Side-chain replacements in a minibinder against an ElaB/YqjD/DUF883 family protein

The target was an ElaB/YqjD/DUF883 family membrane-anchored ribosome-binding protein from Nocardiopsis.

Target sequence: MLVLALGGAGASVWLYLGKASAEEELAASESDAEGLREQLGITEDEQAAQEKEAEEAYEAADLPGLLNEVETLSDDLESSMKDFADASTKDGASVEQIETLFTDMYDCMGAREEYNMSAAEHAALLSSDLPEYLSESEYPCGRDFWGV

Starting minibinder sequence: GLSYEELKELALEAIALFREDPDEGIAAIVDLVKEHQDQEEIVKEVFEEIFEEAEKAGRSGFPLFFLQILITYVPLLFEKFAEEDNN

This is the structural model for those sequences.
């Protein structure tokens, strides 16, 4: 049967050409998928580097140290205010006591503001043991009243 | 000497410097007192008025406490410089 033989050979060529076309589409799809995986790997590496840099900046900011400084300067201000009040009820405050009081107020405000800015900058990494914000009511340095 | 209003402008400028740096604020108050020793009563009245205006404006807490300290500080500076001039 010559027609069956030609039909069989023609069907084999047709299946071969179809298979080759499908293999080309699969190879192209696999190449596209590999390119996407490579881009994701670069993005993951960039993200990991950003996270490490953020962690190093957080450690360098030393928020526990800044908090300790605020607590120390708040105690210094409290002492200066008590010294001023005590002197005022006796022989009067000295120029030096008043100038110390001005300096202690400013140092307290600066340290509290530095902590609050740093805590806000590093909010995503901030330890749950550390305050997110130091208020004027807890550390009365006077900055919040200065401009109003 | 300067007018009351000119002295008040200088006092307010000195007070504003404390927000930037207490050493600059202190230096500005000291210079104001040194340069106007012949106007002691007017300068003292200027600082008292600044306090009274802040109080009437409803300020409280640190701004009033700070201004009250200045009212104490300015007379002490006049006294200090009068003593230094006599020595």
């Amino acid at each position: 049967m010559l027609v069956l033989a030609l039909g069989g050979a023609g069907a084999s060529v047709w299946l071969y050409l179809g298979k080759a076309s499908a293999e080309e589409e699969l190879a192209a799809s696999e190449s596209d998928a590999e390119g996407l995986r490579e881009q994701l790997g670069i993005t993951e590496d960039e993200q990991a580097a950003q996270e490490k840099e953020a962690e190093e900046a957080y450690e360098a900011a030393d928020l526990p140290g800044l908090l300790n400084e605020v607590e120390t300067l708040s105690d210094d201000l409290e002492s200066s205010m008590k010294d001023f009040a005590d002197a005022s009820t006796k022989d009067g405050a000295s120029v030096e006591q008043i100038e110390t009081l001005f300096t202690d107020m400013y140092d307290c405000m600066g340290a509290r503001e530095e902590y609050n800015m740093s805590a806000a900058e590093h909010a995503a990494l901030l330890s749950s043991d550390l305050p997110e914000y130091l208020s004027e009511s807890e550390y009365p340095c006077g900055r919040d009243f200065w401009g109003v | 000497g300067l007018s009351y209003e000119e002295l008040k402008e200088l006092a307010l400028e000195a007070i504003a410097l404390f927000r930037e740096d207490p050493d600059e604020g202190i230096a500005a108050i000291v210079d104001l007192v040194k340069e106007h020793q012949d106007q002691e009563e007017i300068v003292k009245e200027v600082f008292e008025e600044i306090f009274e205006e802040a109080e009437k404006a409803g300020r409280s807490g640190f701004p009033l406490f700070f201004l009250q300290i200045l009212i104490t500080y300015v007379p002490l500076l006049f006294e200090k410089f009068a003593e230094e001039d006599n020595n």

All structures and binding effects described here were predicted by computation, and none was measured in a laboratory.

Step 1 made the replacement F62R in binder helix 4, and with it in place the binder was predicted to hold the target far more loosely. F62 had rested against the target's M105, F145 and W146, whereas the arginine variant could not be placed reliably. In this sequence context, trading an aromatic ring for a charge probably cost useful hydrophobic packing. The starting design remained the baseline, the best design so far.

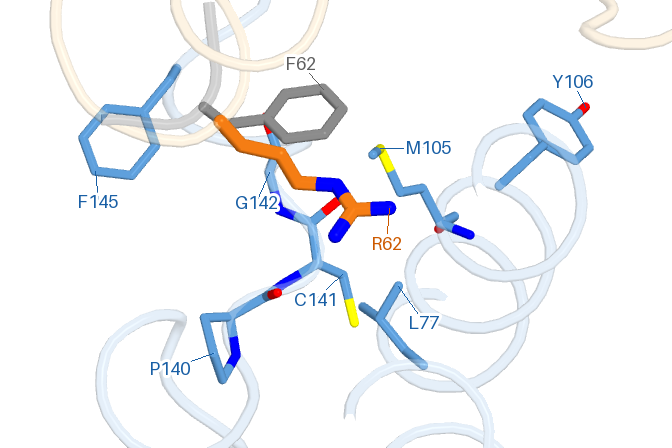
F62R laid onto the earlier pose, with the old side chain gray, the new one orange and target residues, including M105 and F145, blue. Dashes in these pictures mark polar contacts in a single prediction; the text follows the consensus of the predictions, so the two can differ.

The I26W + L70M variant of step 2 was a far weaker predicted binder than the baseline. I26, in helix 2, had touched the target's E99 and F102, and L70, in helix 4, had also met F102. No dependable binding arrangement emerged afterward. Tryptophan may have been too bulky, but its effect could not be separated from that of the methionine.

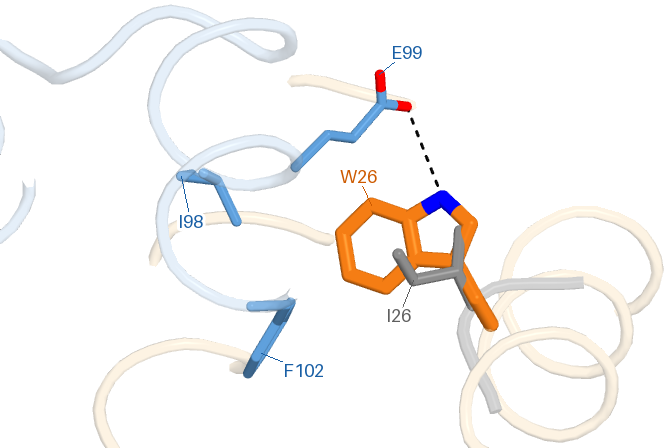
I26W beside target residues I98, E99 and F102.

In step 3, the modelled L76Y variant looked like a much worse binder than the baseline. L76, in helix 4, had only grazed the target's A93, S94, V95 and I98, yet tyrosine left the binder without a convincing position. A light contact does not necessarily mean that there is room for a larger ring.

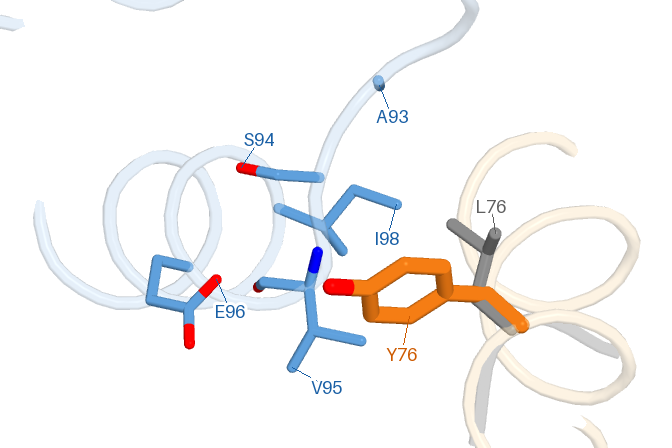
L76Y laid onto the earlier pose, near target residues A93, S94, V95 and I98.

Relative to the baseline, I26Q in step 4 was predicted to bind better. Glutamine kept this helix 2 position against the target's F102 but no longer touched E99. Elsewhere, binder R19 gained packing and a backbone hydrogen bond with target R143, plus a salt bridge to D144, while binder F62 and L77 lost target M105 and V95, respectively. The benefit may have come from this wider resettling more than from the amide itself. I26Q was carried forward.

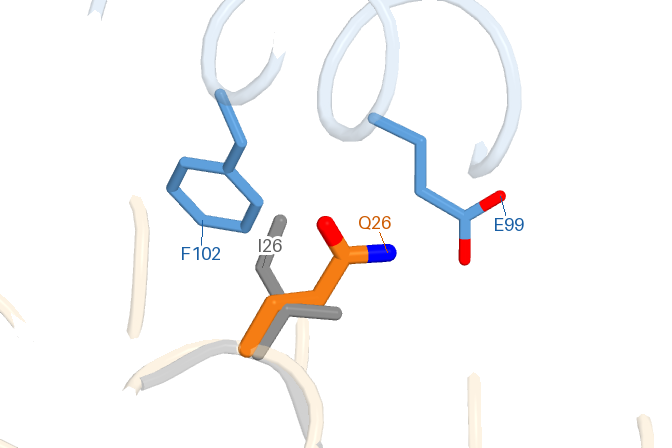
I26Q with target residues E99 and F102, the old binder laid onto the new pose.

Once P63Y was introduced in step 5, the binder was expected to bind more loosely than the new baseline. P63, in helix 4, had nestled against the target's W146 and G147. Tyrosine found no lasting partner, and binder R19 lost its links to target R143 and D144. The compact proline ring apparently fitted this spot better than a projecting aromatic one, and it stayed.

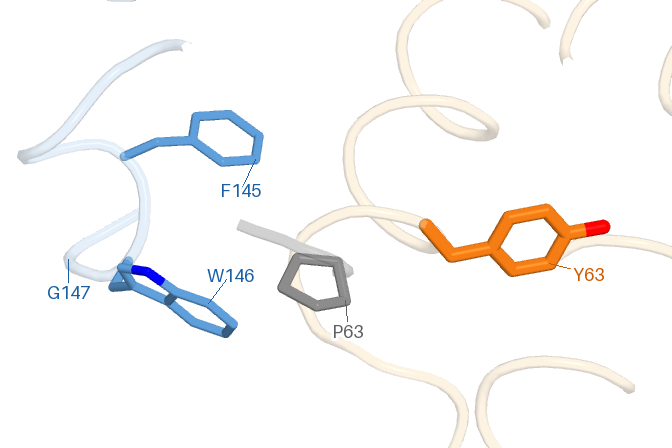
P63Y near target residues F145, W146 and G147.

The E20K + F65Y variant of step 6 was computed to be a weaker binder than the baseline. In helix 1, position 20 lost its backbone hydrogen bond to the target's R143. In helix 4, Y65 kept target M81 and W146 but exchanged F84 for F145. The salt bridge from binder R19 to target D144 also disappeared. Either a positive charge near R143 or a hydroxyl among hydrophobic residues could have been responsible.

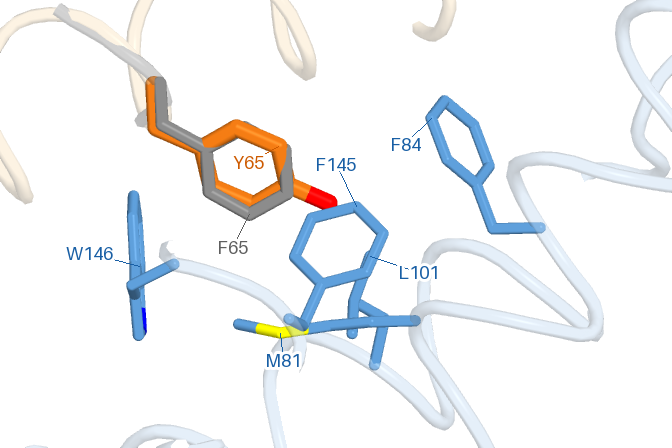
F65Y among target residues M81, F84, F145 and W146, the old binder laid onto the new pose.

In step 7, D23R + F62R looked like a better binder than the baseline in the predictions. R23, in helix 2, kept the packing against target Y106 and added a hydrogen bond to it. R62 gave up target M81, retained F145, reached P140 and hydrogen-bonded to the backbone of E136 and Y139. Binder F18 also picked up target W146, although binder P63 lost it.

Arginine can pack with its stem while donating hydrogen bonds from its tip, which may have suited both sites. F62R had fared very badly in step 1, so its effect evidently depended on the rest of the binder, which now included Q26 and R23. Both replacements entered the baseline, with neither credited alone.

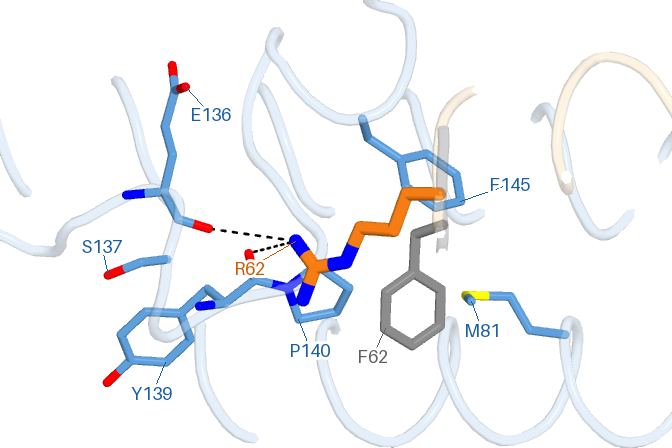
F62R with target residues M81, E136, Y139, P140 and F145.

Compared with that baseline, E20D + F66W in step 8 was predicted to bind far worse. D20 lacked the backbone hydrogen bond to target R143, and the enlarged ring at position 66, in helix 4, moved from target W146 to F102 and M105. Hydrogen bonding to target Y106 passed from binder R23 to P22 and Q26, and binder I69 lost target I98. The new contacts seemingly did not make up for those displaced.

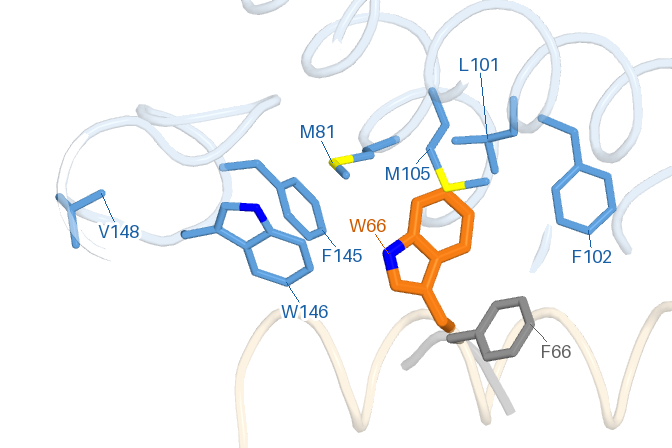
F66W among target residues F102, M105 and W146.

With R19I in place in step 9, the binder was modelled to hold the target about as before. This helix 1 position kept its backbone hydrogen bond to target R143, while its packing moved from W146 to R143. Binder F18 also lost W146. A main-chain bond can survive a change of side chain, which may explain the tolerance. The baseline kept R19.

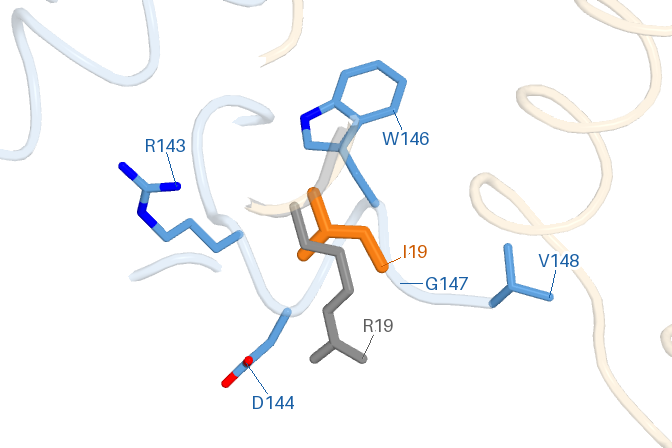
R19I beside target residues R143, D144 and W146.

The F65Y + L77N variant of step 10 was a much weaker predicted binder than the baseline. F65 had lain against the target's M81 and F84, while L77, also in helix 4, had no persistent contact. The variant gave no trustworthy model of the complex. Tyrosine at 65 had now appeared in two losing pairs, but asparagine is a poor helix former and could have done harm of its own.

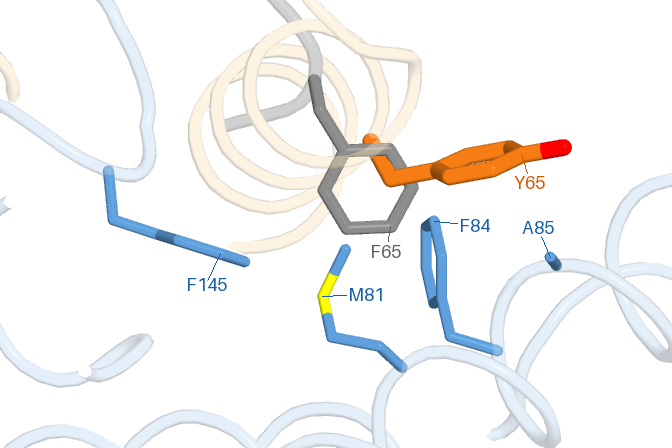
F65Y near target residues M81, F84, A85 and F145.

In step 11, the computed I69Y variant looked like a far worse binder than the baseline. I69, in helix 4, had sat among the target's F84, I98, L101 and F102, and with tyrosine the binder could not be positioned with confidence. This hydrophobic pocket probably lacked space for the ring or a partner for its hydroxyl.

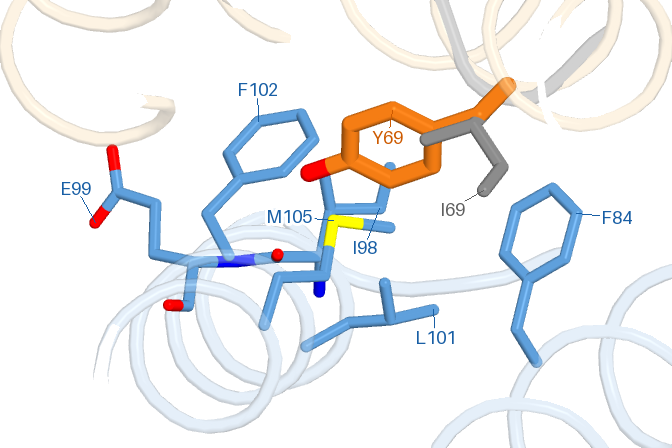
I69Y laid onto the earlier pose, among target residues F84, I98, L101 and F102.

Relative to the baseline, Q26V + T72F in step 12 was expected to bind much worse. Valine preserved the contact with target F102. In helix 4, T72 had touched the target's F84 and I98, whereas phenylalanine met F84 and S88. The binder shifted on the target, and its P22 lost target M105. The large ring may have pushed it out of register, although the valine could also have contributed.

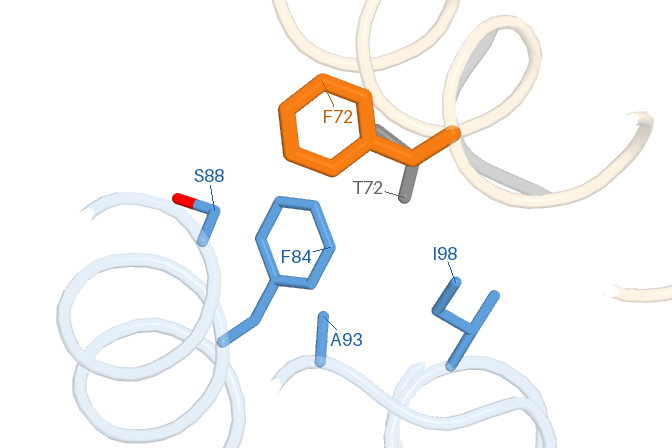
T72F with target residues F84, S88 and I98.

Once F18Y + R23W was introduced in step 13, predicted binding was looser than for the baseline. F18, in helix 1, had contacted the target's F102 and W146, but tyrosine reached only V148. W23 lay against target T103 and Y106 without the hydrogen bond that arginine had made, and binder D21 and P22 lost target Y106 and M105, respectively. Gains elsewhere around target W146 and V148 apparently did not compensate.

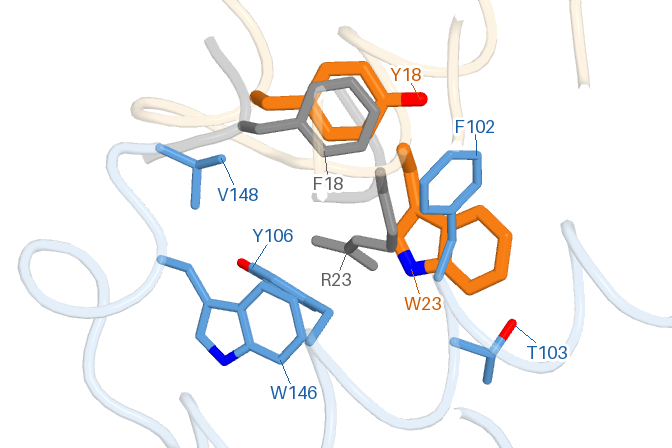
F18Y + R23W with target residues F102, T103, Y106, W146 and V148.

The R62L variant of step 14 was about the same as the baseline in predicted binding. Leucine gave up the hydrogen bonds to the target backbone at E136 and Y139, kept P140 and F145, and added M81. Those bonds therefore seemed dispensable, or at least exchangeable for hydrophobic packing. The replacement was not carried forward.

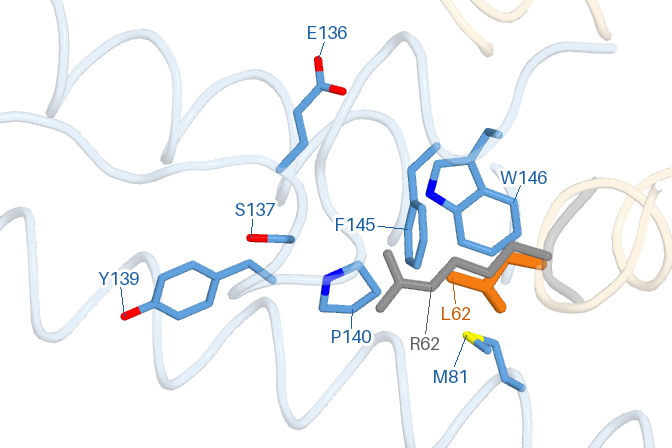
R62L near target residues M81, E136, Y139, P140 and F145.

In step 15, P22L + Q26V looked like a worse binder than the baseline when modelled. In helix 2, L22 retained proline's contacts with target M105, Y106 and M109 and added F102 and W146, while V26 still met F102. Binder D21 lost target Y106, but otherwise the contacts did little to explain the result. Proline's rigidity or glutamine's polarity may have mattered more than the extra packing.

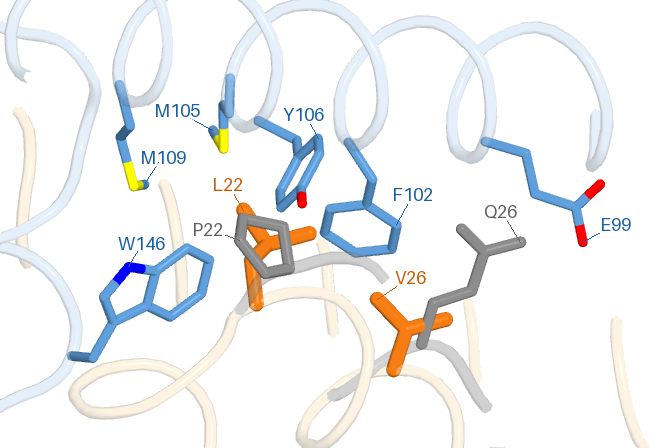
P22L + Q26V with target residues F102, M105, Y106, M109 and W146.

Against the baseline, D21W + R59L in step 16 was predicted to bind far worse. Both positions lay in binder loops, where D21 had touched target Y106, and R59 had hydrogen-bonded to the backbone of target G147 and leaned on V148. No reliable arrangement was found for the variant. Making both charged residues hydrophobic may have upset these contacts or the shape of the loops.

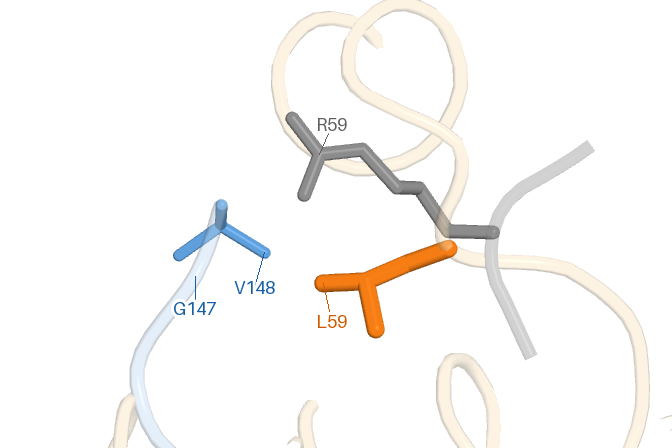
R59L laid onto the earlier pose, beside target residues G147 and V148.

With Y4F + R62P in place in step 17, the binder was predicted to hold the target more tightly than the baseline did. Position 4, in helix 1, had no stable target contact before or after. P62 kept only target F145. Binder F18 and R19 moved from target W146 to V148, and R19 formed a hydrogen bond to its backbone. Proline may have stiffened this part of helix 4 in a useful shape, though an indirect effect of Y4F could not be excluded. Both replacements were kept.

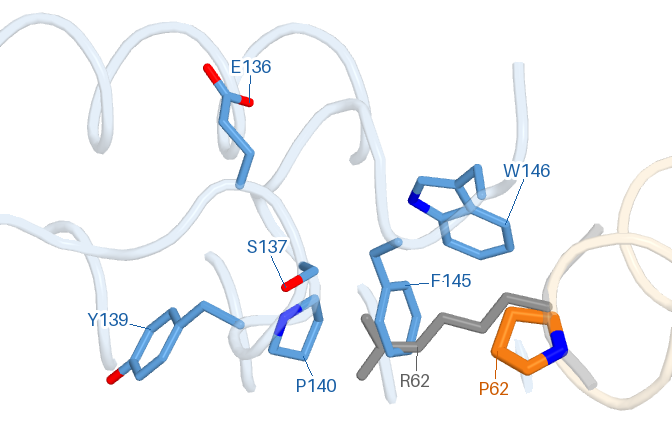
R62P with target residues E136, Y139, P140 and F145.

The best design of the series was this variant, Y4F + D23R + I26Q + F62P relative to the start. It ranked far above the starting design in predicted binding, and its interface was modelled with confidence.

Final sequence: GLSFEELKELALEAIALFREDPREGQAAIVDLVKEHQDQEEIVKEVFEEIFEEAEKAGRSGPPLFFLQILITYVPLLFEKFAEEDNN

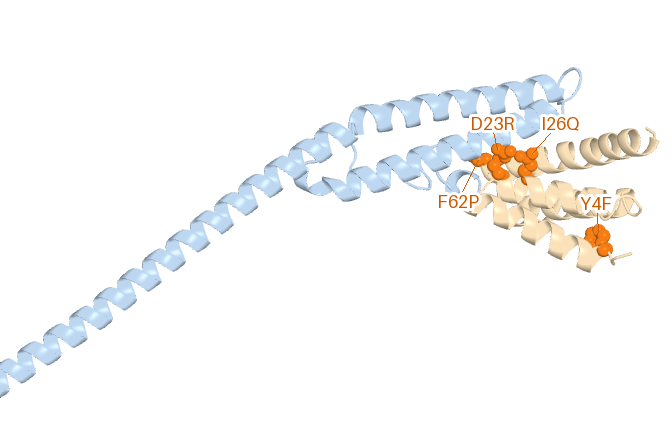
The final complex, with the target pale blue, the binder pale orange and the side chains that differ from the start shown as orange spheres.

For this target, the predictions favored a closely fitted, mostly hydrophobic face on binder helix 4. That meant phenylalanine at 65 against target M81 and F84, phenylalanine at 66 against M105 and W146, and a branched aliphatic residue at 69 in the pocket of F84, I98, L101 and F102. Alongside them, the small binder T72 met target F84 and I98, and binder L76 lay against S94 and V95. Binder Y73, which was never varied, combined ring packing with a hydrogen bond to target E99.

Around that face, the favored binder had phenylalanine at 18 and polar glutamine at 26 beside target F102, with D21, P22 and R23 gathered at target Y106. Binder R19, R59, P62 and P63 engaged the target from R143 to V148. Position 19 tolerated isoleucine, and position 62 accepted arginine, leucine or proline in designs carrying Q26 and R23.

The clearest thing to avoid was added aromatic bulk. Tyrosine alone at binder position 63, 69 or 76 lowered predicted binding, as did every pair containing a new tryptophan or tyrosine and the pair containing T72F. The predictions favored side chains that fitted the available space over larger ones that simply reached more of the target.